Mutating a minibinder against a bacterial CheW-like domain-containing protein

The starting design was a helical minibinder of 93 residues. Nothing was tested at the bench, so all structures and changes in binding are model predictions.

Target: MMDAEGAHGSFGLNLLLFSVGGVSFGVDAEQVEGTLAWQGDGTDDPAWFHRELGYAGETVAYRAPSVLMIRTGEARGYRVIIDQMEDVAGIAAADVRPFPPLVEPFALRKGMWGIVVKGDRMILLVDFQRLLRERRVVDAHMEVTSNDDI

Starting design: SELEKFKKKSSNGELKKKAKKLEKKYEDFKLLGEIIKVFSDDSAKNPDEFKKILDVLKEIKADDEEIADDIFDLIILASKTNPKVVEAFLDFK

A model of the two together, with the target as the first chain:
């Protein structure tokens, strides 16, 4: 039963679930090389998830912060601080919904590629490698403009 | 205030006419941000009001950096636990 229907029924995705600012997220566990509790500064400053995603407005309180170590294909990994990490969950492929077409381009620029509804929770699926690529482009632009000496 | 005038827009259609003006995409862009702020308290729990926000998105075609933040706020608003709002968001075409 693991043929084409079985891939559908083998329940496709292993998601590491977490939440930040009352919003639920999931990341493909294969993107995550490791996790550790947030203790303070290491040799690399990890990025705060809410800032990387561009939460507007208010301060986001982290209640149980953890550091995700994201596989990037580069020697230096990407580290991001998330909140309220849960266990890895198997999610059926049939439960994955796309973003609405008018919203999807904006979601994709933030690395969000899909939605899972579980009970009354809307879980936003994040591709951190895409999020990181978008962030690096912005940072490179800012450094070039600041070097112009105006 | 501008919010009071906007809340009455459906009664006289005046905002519709102004939206067709030459600079309307910049004004629609700022209007979207204000609508999201007005609706963030209680209207996020009302799928009909949330659909009005989504309908404003249909009229804004430009893929602008500043509207991206407002769209993200809209996604966050939809994600906060109201099943009727989540369903309205997912069904929006």
């Amino acid at each position: 039963m693991m043929d084409a229907e079985g891939a559908h029924g083998s329940f496709g995705l292993n998601l590491l679930l977490f939440s930040v600012g009352g919003v639920s997220f999931g990341v493909d566990a294969e993107q995550v090389e490791g996790t550790l509790a947030w203790q303070g500064d290491g040799t690399d400053d990890p990025a705060w998830f809410h800032r990387e995603l561009g939460y507007a407005g208010e301060t986001v309180a982290y209640r149980a912060p953890s550091v995700l170590m994201i596989r990037t294909g580069e020697a230096r990994g990407y580290r991001v601080i998330i909140d309220q990490m849960e266990d890895v969950a198997g999610i059926a492929a049939a439960d994955v919904r796309p973003f609405p077409p008018l919203v999807e381009p904006f979601a994709l620029r933030k690395g969000m590629w899909g939605i899972v509804v579980k009970g009354d929770r809307m879980i936003l699926l994040v591709d951190f490698q895409r999020l990181l690529r978008e962030r690096r482009v912005v940072d490179a632009h800012m450094e070039v403009t600041s070097n112009d000496d105006i | 205030s501008e919010l009071e005038k906007f809340k009455k827009k459906s009664s006289n259609g005046e905002l519709k006419k102004k939206a067709k003006k030459l600079e309307k995409k910049y004004e629609d862009f700022k209007l979207l941000g204000e609508i999201i702020k007005v609706f963030s308290d209680d209207s996020a729990k009302n799928p009909d009001e949330f659909k009005k926000i989504l309908d404003v998105l249909k009229e804004i075609k430009a893929d602008d950096e500043e509207i991206a933040d407002d769209i993200f706020d809209l996604i966050i608003l939809a994600s906060k636990t109201n099943p009727k709002v989540v369903e309205a968001f997912l069904d929006f075409k």

The binder lay against the target mainly through helices 4 and 5. Helix 4 set I67, A68 and I71 against target F106, while F72, I75 and I76 covered a largely nonpolar patch including target Y55, V103 and M112. From helix 5, F89 reached target F99, P100 and M122. Binder D63, D69 and D91 formed salt bridges with target R109, K110 and R97, respectively.

The first design combined L57Q and I76E. L57 had grazed target L102 and V103, and I76 had rested against target V23 and Y55. The variant was predicted to bind far more weakly than the running best, still the starting design, and had no reliable pose. Burying a charge among nonpolar groups was a plausible cost, though the mutations were not separated.

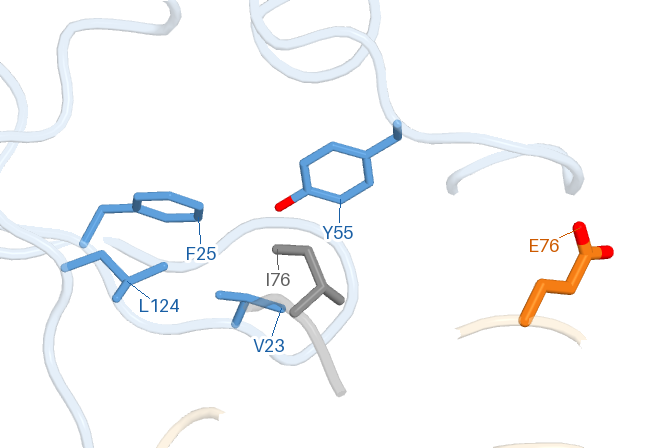
I76E laid onto the earlier pose near target V23, F25, Y55 and L124, with the old side chain gray, the new one orange and target residues blue. Each close-up shows one of several predicted models, with close polar atoms joined by dashes; only those that persist from model to model count as bonds in the text.

The next design paired L57Q with A68P, at a helix 4 alanine touching target F106. Judged against the running best, the pair conferred greatly diminished predicted binding, and its placement was uncertain. Proline may have distorted the helix, but L57Q, shared with the previous design, could also have contributed.

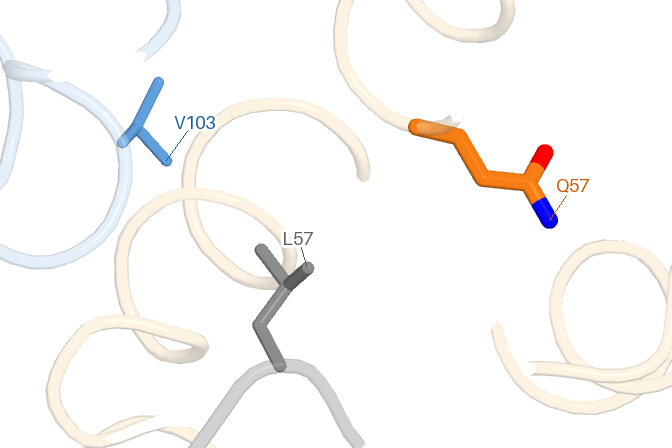
L57Q laid onto the earlier pose beside target V103.

T81N and L90E followed. T81 had no lasting target contact, while L90 lay against target R97 and I115. With both, the modelled binder appeared to bind much less tightly and found no dependable pose. Despite the nearby arginine, glutamate may have been a poor substitute for leucine's nonpolar contact, although T81N was not excluded.

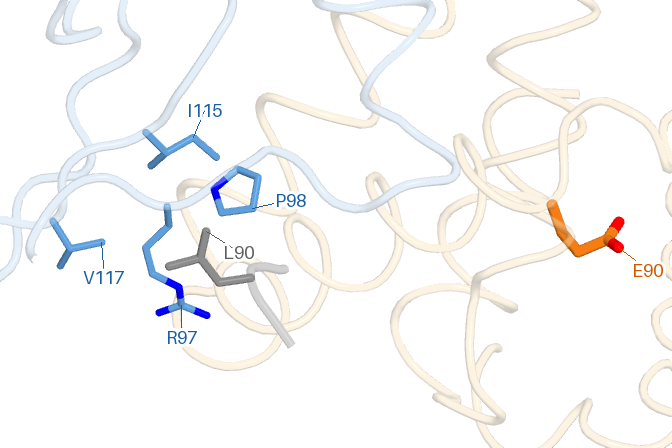
L90E laid onto the earlier pose near target R97, I115 and V117.

E65T and A78D changed helix 4 residues that brushed target R109 and M122, respectively. Introducing them was predicted to lower binding, and the pose was unresolved. Losing an acid near arginine or adding one near methionine could each have been unfavorable.

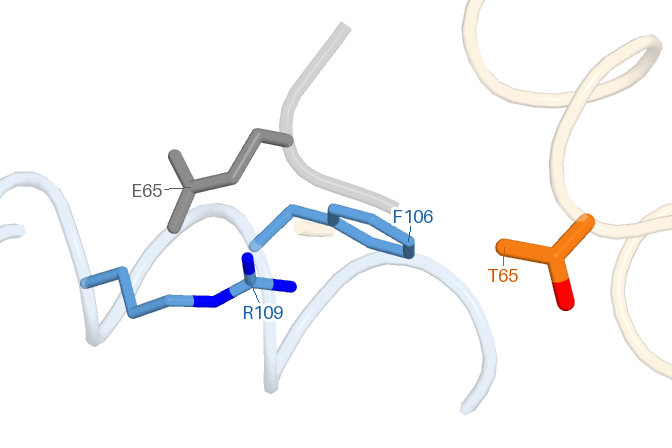
E65T laid onto the earlier pose near target F106 and R109.

D91Y replaced the aspartate paired with target R97. This variant was expected to bind far more weakly than the running best and could not be placed reliably. Tyrosine lacks a negative charge, so the lost salt bridge was the likeliest cause.

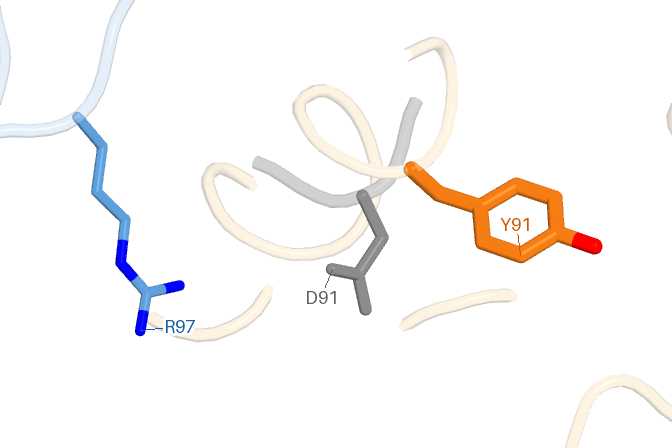
D91Y beside target R97.

D64E lengthened a loop residue that skimmed target F106, and F72Y altered the ring lying against target L53, G54, Y55, K110 and M112. Together they diminished predicted binding, leaving no trustworthy pose. The added hydroxyl may have been buried without a partner, though its effect was not isolated.

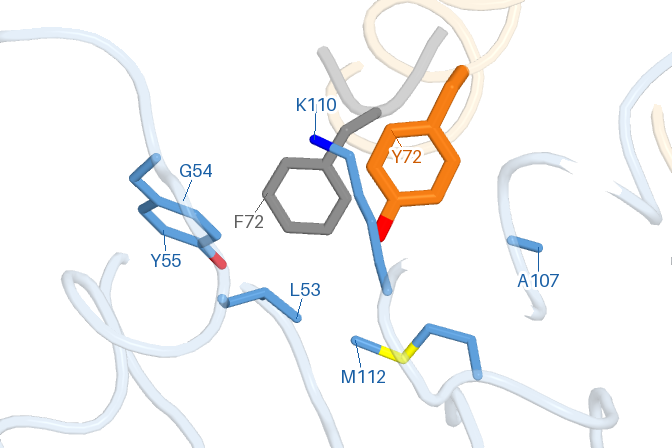
F72Y among target L53, G54, Y55, A107, K110 and M112.

D73S shortened a helix 4 residue in marginal contact with target A56. With it, the binder appeared in the prediction to bind less tightly, and its position was uncertain. So faint a contact did not explain the result.

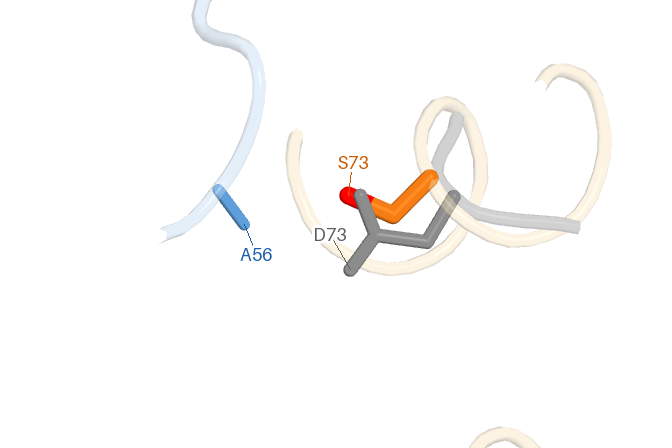
D73S near target A56.

V38A trimmed a helix 2 residue with no persistent target contact. It was computed to lower binding and gave no credible pose. The contacts offered no explanation, though looser packing within the binder was possible.

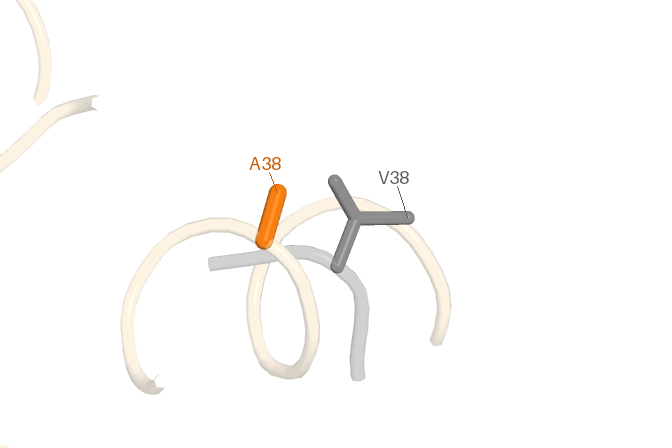
V38A, with no target residue close enough to be drawn.

L90F put an aromatic ring where leucine had met target R97 and I115. Binding was predicted to be weaker than for the running best, with the pose unsettled. Phenylalanine kept the position nonpolar but may have been too bulky.

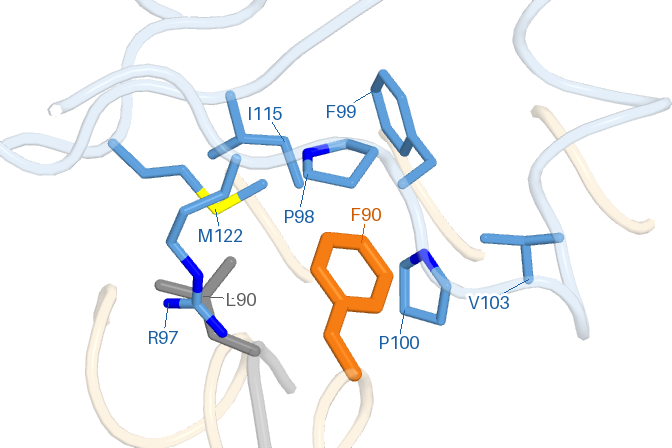
L90F near target R97, P100, I115 and M122.

I67R and V86F changed residues resting on target F106 and M122, respectively. Against the running best, they conferred sharply diminished predicted binding, with no convincing placement. A charge replacing a nonpolar contact, crowding by the new ring, or both could have been responsible.

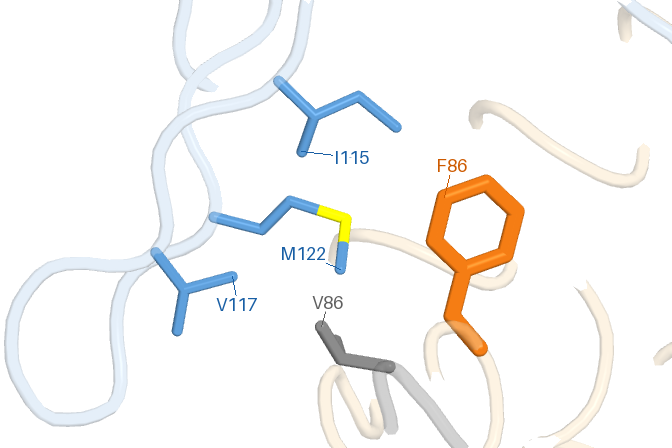
V86F near target I115, V117 and M122.

S79V and L90V came next. S79 had touched target M122, and L90 had touched target R97 and I115. With the pair, the modelled binder appeared to bind more tightly, and this design became the running best. Both valines kept those partners. Binder F72 moved from target L53 and Y55 toward V103 and A107, binder K80 gained target G22, and binder I71 left target F106. Valine plausibly suited the methionine better than polar serine did, and a compact residue at 90 may have let the helices settle, but neither mutation could be credited alone.

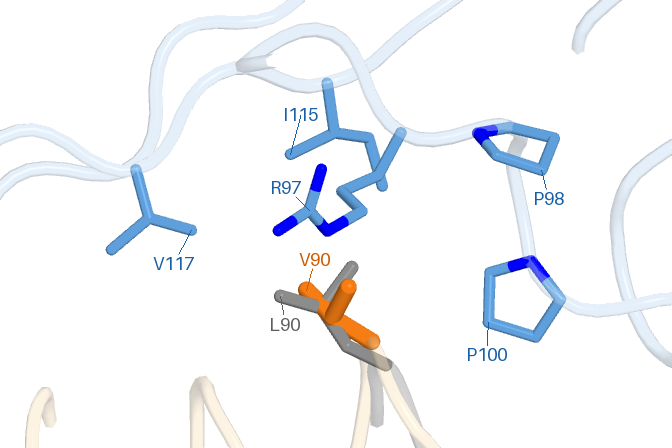
L90V near target R97, I115 and V117.

On that background, F72L and V90A shrank two side chains. F72 had contacted target V103, A107, K110 and M112, and V90 had contacted target R97 and I115. Introducing both was predicted to lower binding greatly, and no firm pose emerged. Either could have left a gap in the nonpolar interface.

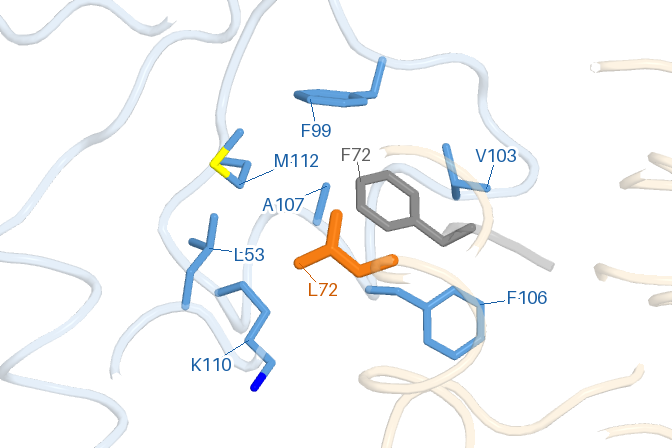
F72L among target V103, F106, A107, K110 and M112.

A68M extended the alanine that faced target F106. The variant was predicted to bind far more strongly than the running best and took its place. M68 still met F106, and its long, flexible side chain probably covered more of the ring. Elsewhere, binder K18 gained a salt bridge with target E58, and binder D73 a hydrogen bond to target Y55.

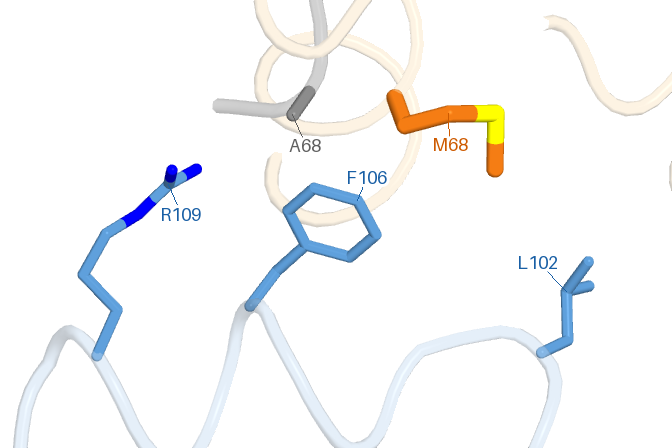
A68M near target L102, F106 and R109.

L77K changed a helix 4 residue without a consistent target contact. Judged against the running best, now carrying M68, it conferred diminished predicted binding. K77 formed a salt bridge with target E58, but binder K18 lost its own, and binder D73 lost its hydrogen bond to target Y55. The new lysine seemed to displace existing interactions instead of adding to them.

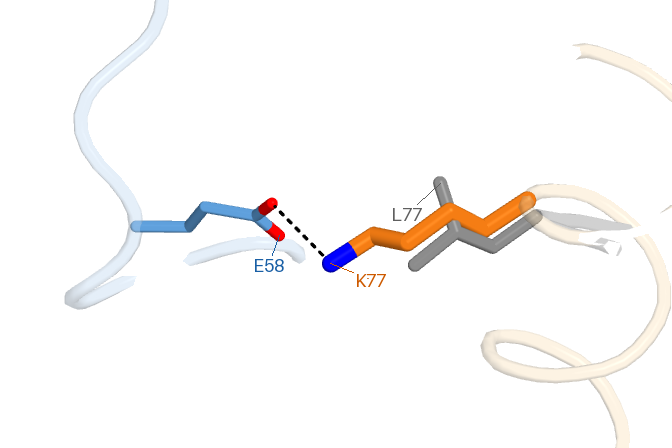
L77K beside target E58.

E65D shortened a glutamate by then paired with target R109, and V79I enlarged the valine on target M122. With these, the modelled binder appeared to bind less tightly. D65 touched target F106 instead of bridging to R109, while I79 stayed on M122. Binder K18 and D73 lost their links to target E58 and Y55. Aspartate may have been too short, or isoleucine large enough to shift the helix.

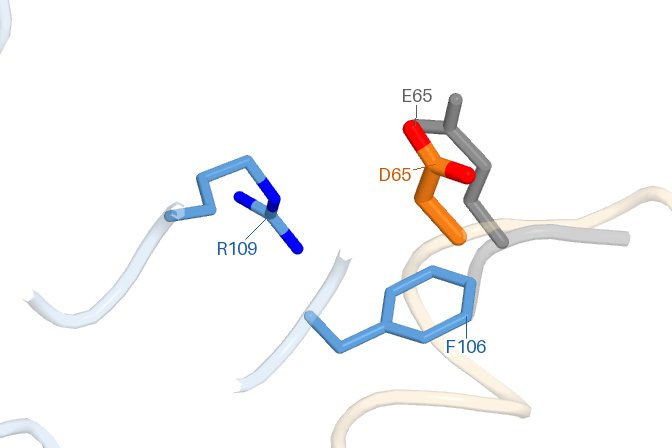
E65D near target F106 and R109.

F89M replaced the helix 5 ring seated against target P100, V103 and M122. It was expected to lower binding greatly, and the binder could not be positioned with confidence. Methionine is also nonpolar, so the site probably depended on a broad, rigid ring.

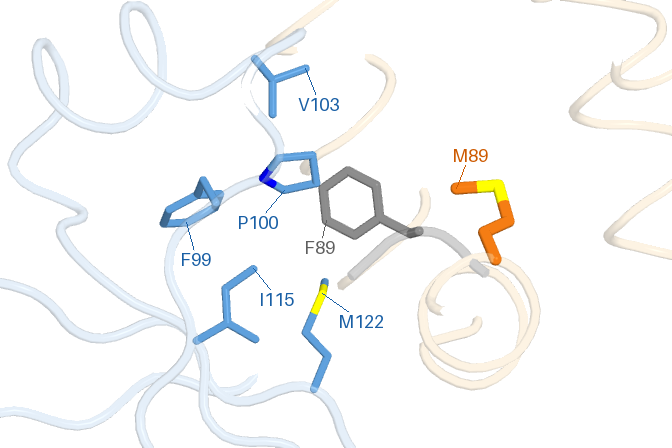
F89M laid onto the earlier pose near target F99, P100, V103, I115 and M122.

The best design overall carried A68M, S79V and L90V. It was predicted to bind far more strongly than the start, with a confidently modelled interface.

Final design: SELEKFKKKSSNGELKKKAKKLEKKYEDFKLLGEIIKVFSDDSAKNPDEFKKILDVLKEIKADDEEIMDDIFDLIILAVKTNPKVVEAFVDFK

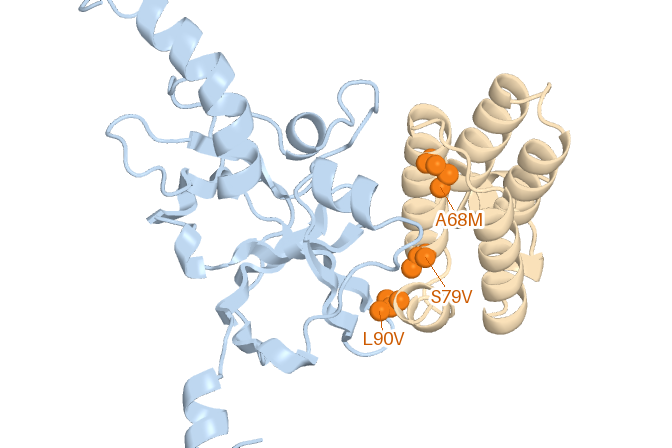
The final complex, with the target pale blue, the binder pale orange and side chains differing from the start as orange spheres.

Against this target, the predictions favored a closely fitted nonpolar center on binder helices 4 and 5. The clearest single-mutation support was for methionine at 68, against target F106, and phenylalanine at 89, against target P100, V103 and M122. The best design also kept F72 over target V103, A107 and M112, and used mid-sized aliphatic residues at 76, 79, 86 and 90 along target M122, L124, V117 and I115, though that evidence came mostly from paired mutations.

Around this center, the predictions favored complementary charges: binder E87 and D91 for target R97, E65 for target R109, D73 for target K110 with a hydrogen bond to Y55, and K18 for target E58. They disfavored removing the acid at 73 or 91, placing a bulky ring at 90, adding a competing lysine at 77 and trimming V38, away from the interface. Less certainly, they argued against charges at nonpolar contacts and proline within helix 4.